User: The target is a DUF3194 domain-containing protein from the TACK group: MPNVEEMLKKVQEATINYLMGLVQPKELIDACVSLSFEDGVLNVEVEVSLHETSLKKPTEIAKKVAQYALDLFDNIWREGLERGSLNKDGKKGQENSHNQPPEQ

The starting nanobody is: QVQLQESGGGLVQPGGSLRLSCAASGSIADFNTMGWYRQDPGKGRELVALISRRGSTYYAGSVKGRFTISRDNAKNTVYLEMSSLKPEDTAVYYCNAERYPSPDDWSEFWGQGTQVTVSS

Predicted complex (target, then binder):
Amino acid sequence: MPNVEEMLKKVQEATINYLMGLVQPKELIDACVSLSFEDGVLNVEVEVSLHETSLKKPTEIAKKVAQYALDLFDNIWREGLERGSLNKDGKKGQENSHNQPPEQ
Amino acid sequence: QVQLQESGGGLVQPGGSLRLSCAASGSIADFNTMGWYRQDPGKGRELVALISRRGSTYYAGSVKGRFTISRDNAKNTVYLEMSSLKPEDTAVYYCNAERYPSPDDWSEFWGQGTQVTVSS
């Protein structure tokens, strides 16, 4: 069960919620946020379609949404390393091969 | 004060390839995102690709599968490898870098642009 898959689901859900805060429901025709993870990096796809009466630009919304997803993924990745390091060093080490932390 | 300088543009036939480079005058490690935009005369700049500090990417739908953005922190350079070029890719391409360590501290840097012309 890859930790990355869970991170992608979190990022996608948060990113969709962020997008919905940028538009009113009646002006949104369609929105698609797709995330994939390849070779250690996140790839983001964003497509936004707005009703012709909207004064907003779909490309500007897509940029904001893409930057949000990229930043969120990097933050979750960094937090996971920091929190895992502290937790594993203080208790059990990593996967049973980490030497015990209490040689102080 | 960081300066960005693009290079690698030129004239190429449809189906051809080009590699754009964006050299920064300082470290690119502190930028949250770097990216490439393109602009036709008289129009606004269109986002083409973004790359995060850790190498995660975004591509506009019109270029996905044909363009690849990458970065080399040791050389303080970001690249855009363009393949299967089409006449509609003709534009001035601009390098961009954004730094926002906090919500109230945002800065943005642009290069001067490099022309890409895809024509027979």

Where does it sit?

Model: Numbering each chain sequentially, it covers a target strand, V41 to E47, and a helical face, A62 to D74. All structures and binding outcomes here are predictions, with no measurements behind them. Each mutant is compared with the baseline, the best design so far.

User: Binder L50, in CDR2, packs on target L70. Is L50->H predicted to bind more strongly?

Model: No, far more weakly, with no reliable pose. A polar ring probably suits this hydrophobic contact poorly.

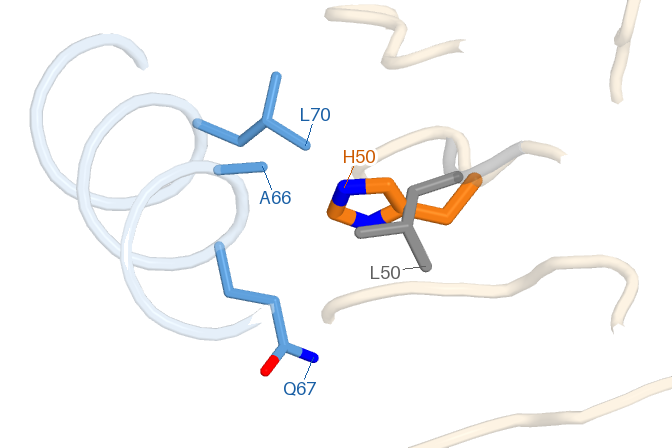
L50->H overlaid on the baseline pose near target A66, Q67 and L70, with the old side chain gray, the new one orange and target residues blue. In every panel, a dashed line is a polar contact in that particular model; the text goes by what most predictions agree on, which may be fewer bonds.

User: Binder S52, in CDR2, hydrogen-bonds to target D74. Is the predicted effect of S52->R positive, negative or null?

Model: Strongly negative, and the placement becomes uncertain. Arginine complements aspartate in charge but may be too long here.

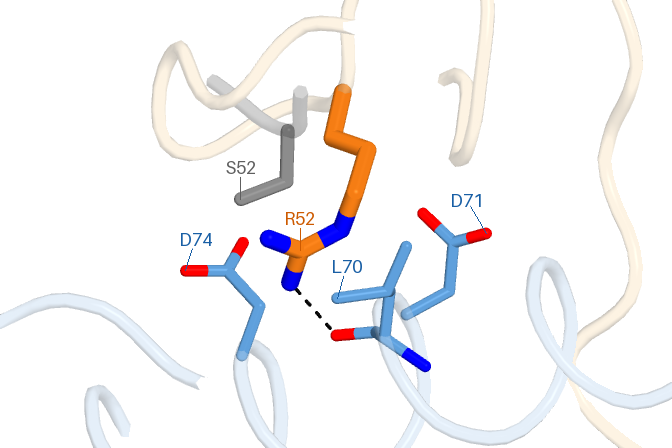
S52->R with target L70, D71 and D74.

User: Any predicted binding penalty from L50->N, at the contact with target L70?

Model: Yes, a large one, without a dependable pose. Both polar replacements lose, suggesting this spot prefers a nonpolar side chain.

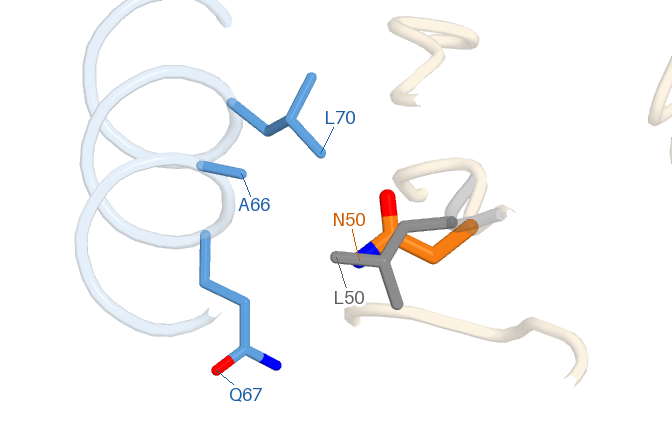
L50->N overlaid on the baseline pose near target A66, Q67 and L70.

User: Binder E98, in CDR3, makes a salt bridge with target K63 and hydrogen-bonds to Q67. Can I order E98->L without losing binding?

Model: No, predicted binding drops sharply and no clear pose emerges. Leucine can make neither polar contact, which likely explains it.

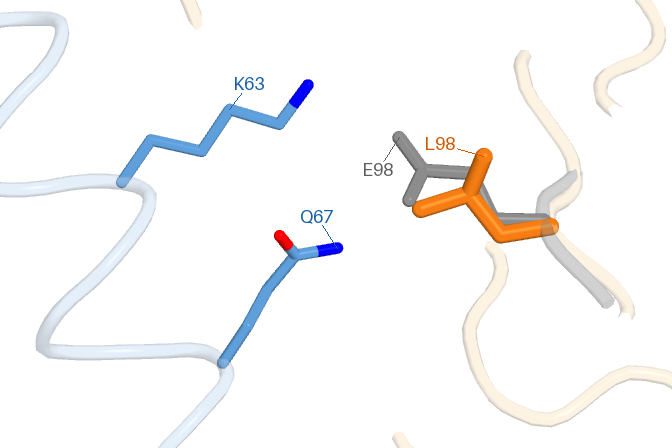
E98->L overlaid on the baseline pose near target K63 and Q67.

User: Binder Y58, in CDR2, rests on target V44, V46 and A66. Is Y58->V a stronger binder in the model?

Model: No, much weaker, with an unresolved pose. Valine is hydrophobic but probably too short to span strand and helix.

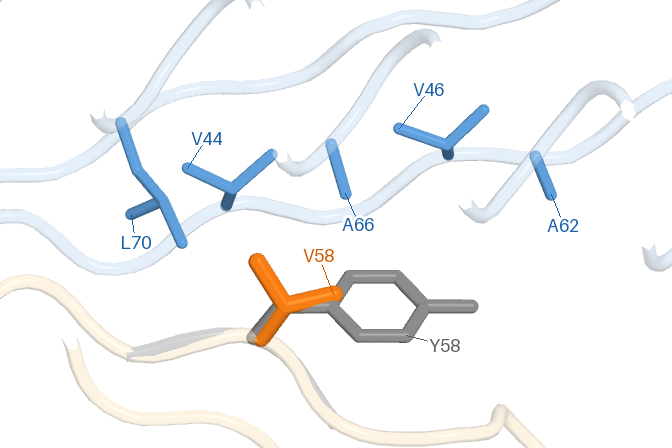
Y58->V overlaid on the baseline pose near target V44, V46, A62, A66 and L70.

User: Binder G55, in CDR2, only grazes target V41. What is the computed effect of G55->A?

Model: Essentially null, so glycine stays. Alanine also just brushes V41, and its methyl apparently adds little.

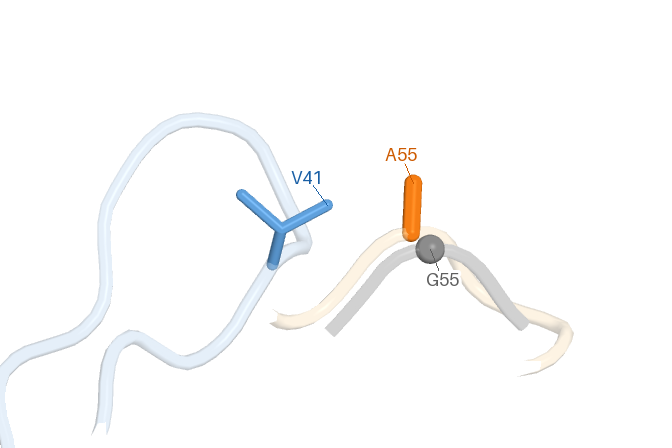
G55->A with target V41.

User: Any expected penalty from Y58->D, where the ring meets target V44, V46 and A66?

Model: Yes, a heavy one, with no trustworthy pose. Aspartate presumably gives up the packing and puts charge against nonpolar residues.

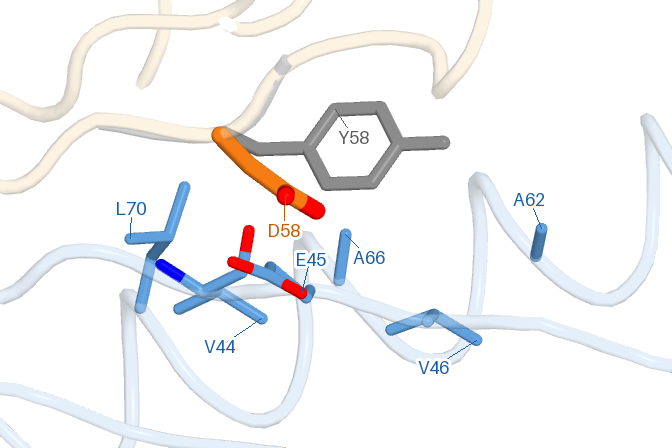
Y58->D overlaid on the baseline pose near target V44, E45, V46, A62, A66 and L70.

User: Can I order Y58->W, on that same patch, and expect to keep binding?

Model: No, predicted binding falls steeply and the pose is uncertain. With smaller and larger residues both losing, tyrosine's particular shape seems to matter.

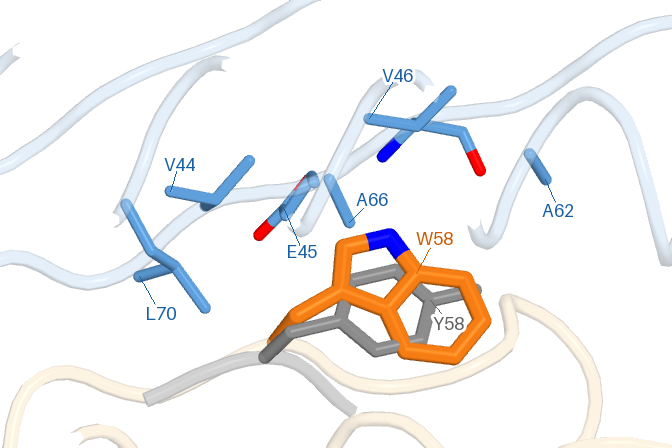
Y58->W with target V44, E45, V46, A62, A66 and L70.

User: Binder Y100, in CDR3, packs against target D71 and hydrogen-bonds to it. Is Y100->S predicted to be stronger?

Model: No, weaker, though the drop is smaller than the earlier ones. The pose is unreliable. Serine keeps a hydroxyl but probably lacks the reach.

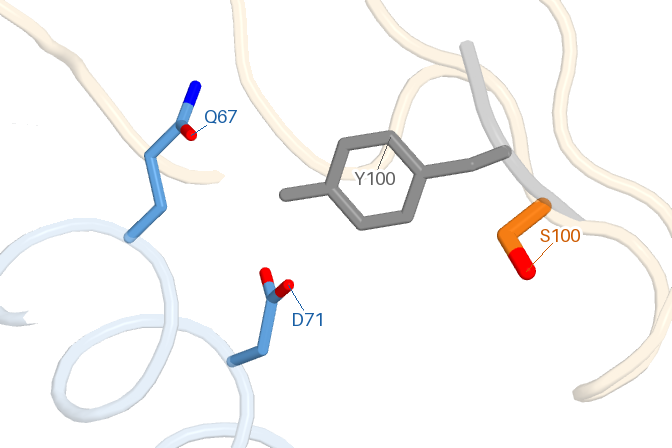
Y100->S with target Q67 and D71.

User: Binder T57, in CDR2, pairs its backbone with target L42 and V44 and hydrogen-bonds to N43. What is the modelled effect of T57->I?

Model: Negative, with no settled pose. Isoleucine keeps the branching that suits a strand, so the missing hydroxyl or added bulk may be responsible.

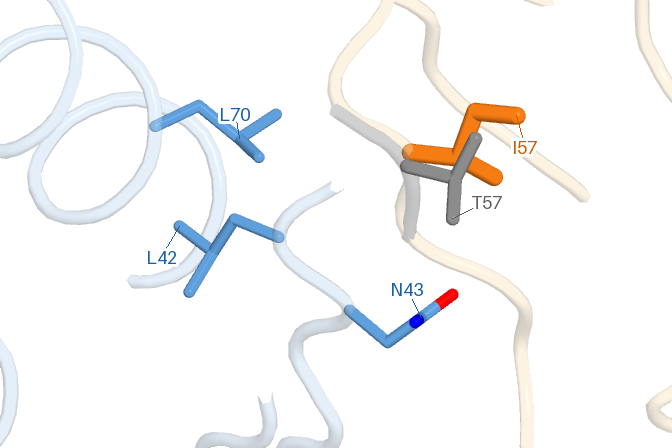
T57->I with target L42, N43 and L70.

User: Binder S56, in CDR2, packs on target L42 and hydrogen-bonds to its backbone. Any predicted penalty from S56->M?

Model: Yes, a large one, and no convincing pose. Methionine's side chain cannot donate a hydrogen bond and may be too long.

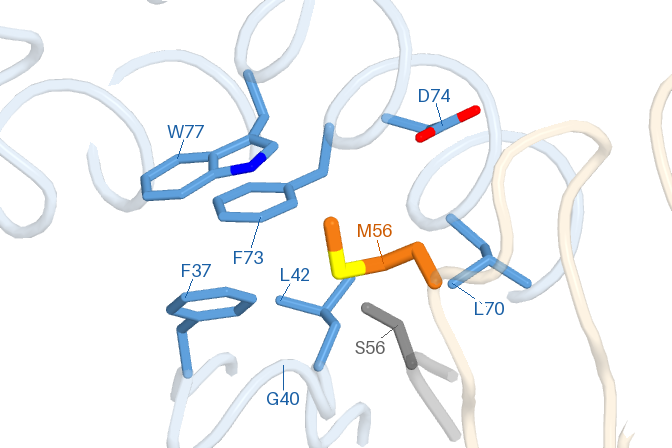
S56->M with target F37, G40, L42, L70, F73, D74 and W77.

User: Binder Y59, in CDR2, hardly contacts target V44. Can I order Y59->P without losing binding?

Model: Yes, predicted binding improves, and this becomes the baseline. Proline also only skims V44, while binder Y100 gains a hydrogen bond to target Q67. Local contacts don't explain the gain, though proline might stiffen the neighboring backbone.

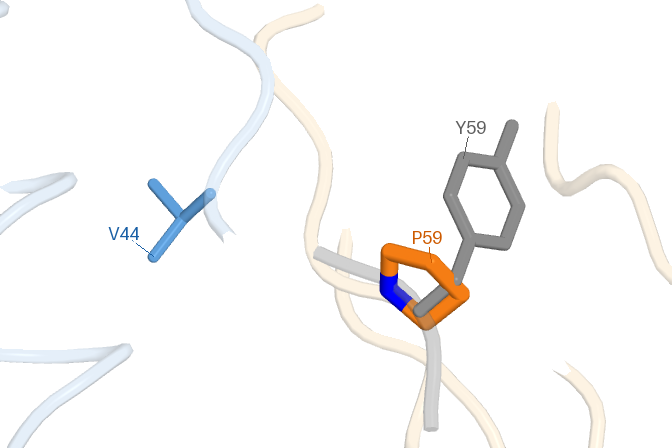
Y59->P with target V44.

User: In this baseline, binder R54, in CDR2, packs on target D74 and W77 and hydrogen-bonds to G40's backbone. Binder S56 still contacts target L42. Is R54->G with S56->N predicted to be stronger?

Model: Yes, stronger, and both carry forward. Binder G54 hydrogen-bonds through its backbone to target D74. Binder N56 keeps the L42 contacts, packs on target F73 and also hydrogen-bonds to D74. Elsewhere, binder L50 packs on target Q67, binder Y100 loses its bond to Q67, and binder R53 lies near target R78. The extra bonds to D74 may help, but neither substitution can be credited alone.

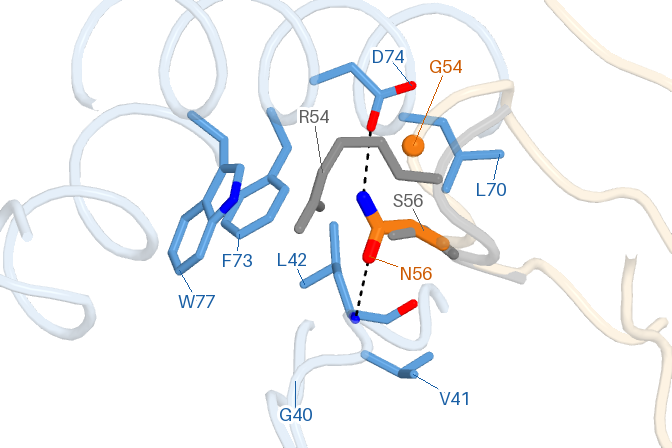
R54->G and S56->N with target G40, V41, L42, L70, F73, D74 and W77.

User: Given that backbone bond from binder G54 to target D74, what is the predicted effect of G54->D?

Model: Strongly negative, with no dependable pose. The new carboxylate probably repels D74, and the loop may also miss glycine's flexibility.

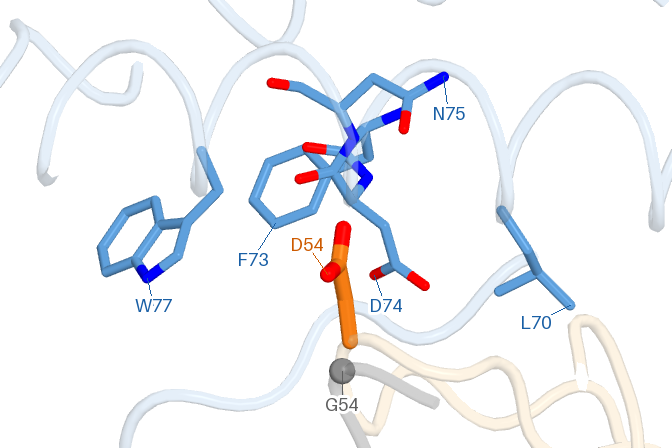
G54->D overlaid on the baseline pose near target L70, F73, D74, N75 and W77.

User: Binder R53, in CDR2, sits close to target R78. Any computed penalty from R53->T?

Model: None; it's a predicted bonus, and T53 joins the baseline. Threonine only lightly touches target D74, so the benefit likely comes from removing repulsion between the arginines.

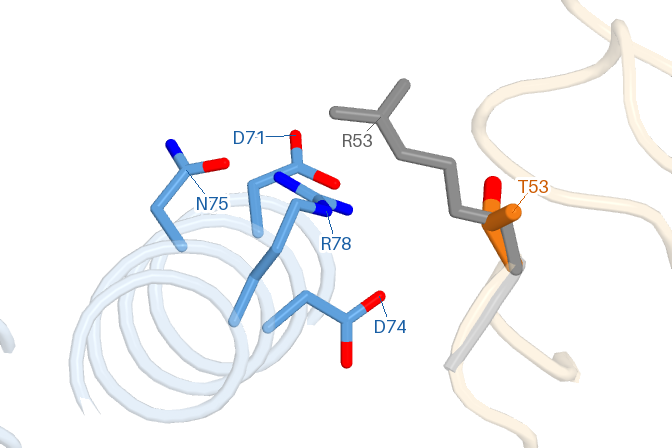
R53->T with target D71, D74, N75 and R78.

User: Binder N56 contacts target L42, F73 and D74, while binder P59 grazes target V44. Can I order N56->S with P59->Y without losing binding?

Model: No, predicted binding drops sharply. Binder S56 keeps the L42 contacts but loses F73 and D74, and binder Y59 just brushes target N43 and V44. Packing gained by binder Y37 on target K63 and binder L50 on target L70 doesn't compensate. The lost contacts at 56 are a plausible cause, though the two reversions aren't separated.

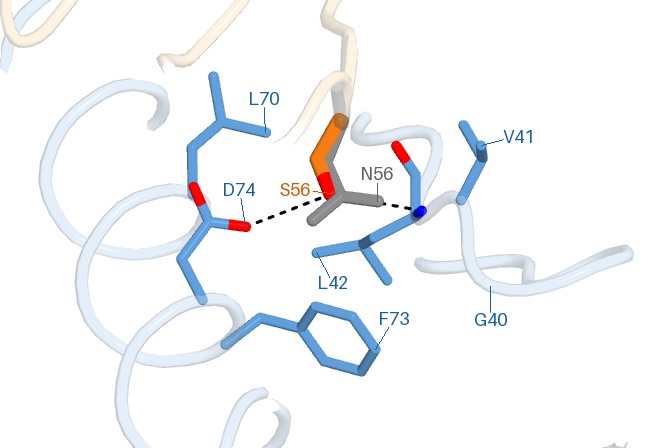
N56->S with target G40, V41, L42, L70, F73 and D74.

User: Binder S52 hydrogen-bonds to target D74, and binder Y58 packs on target V44, E45, V46 and A66. Is S52->I with Y58->E predicted to be stronger?

Model: No, far weaker, with no reliable pose. Isoleucine lacks the hydroxyl, and glutamate brings charge to a largely nonpolar patch beside E45. Either could be responsible.

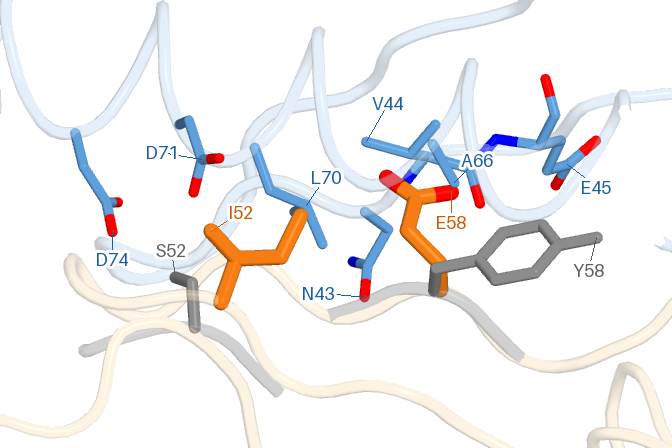
S52->I and Y58->E overlaid on the baseline pose near target N43, V44, E45, A66, L70, D71 and D74.

User: Which design is best overall?

Model: The one carrying R53->T, R54->G, S56->N and Y59->P. It has a confidently modelled interface and is predicted to bind far better than the start.

Its sequence is: QVQLQESGGGLVQPGGSLRLSCAASGSIADFNTMGWYRQDPGKGRELVALISTGGNTYPAGSVKGRFTISRDNAKNTVYLEMSSLKPEDTAVYYCNAERYPSPDDWSEFWGQGTQVTVSS

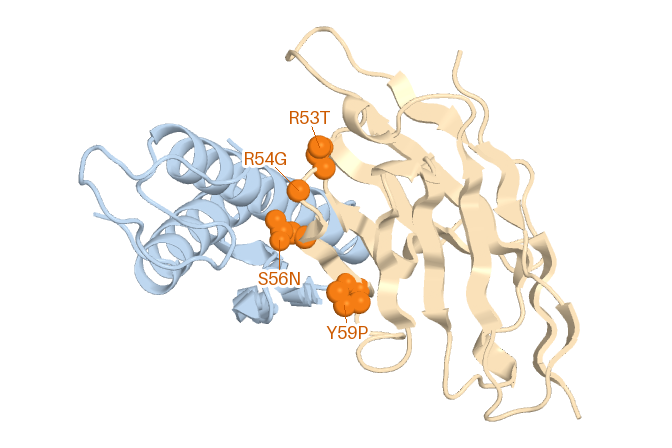
The whole final complex, with the target pale blue, the binder pale orange and side chains that differ from the start as orange spheres.

User: What does this target want from a binder?

Model: Along the target strand, the predictions favor binder T57, pairing backbones with L42 and V44, and a tyrosine at binder 58 covering V44, V46 and A66. Around target D74, they favor compact hydrogen-bond donors: binder S52, the G54 backbone and N56, which also reaches target L42 and F73. Proline is preferred at binder 59, for unclear reasons.

Further along the helix, they favor an acid at binder 98 for target K63 and Q67, and a tyrosine at binder 100 for target D71. Binder T33, Y37, L47 and K64 add contacts but were never varied.

The predictions argue against polar residues at binder 50, long side chains at 52 or 56, and replacing Y58. They also disfavor like charges, whether an acid at binder 54 beside target D74 or an arginine at binder 53 near target R78.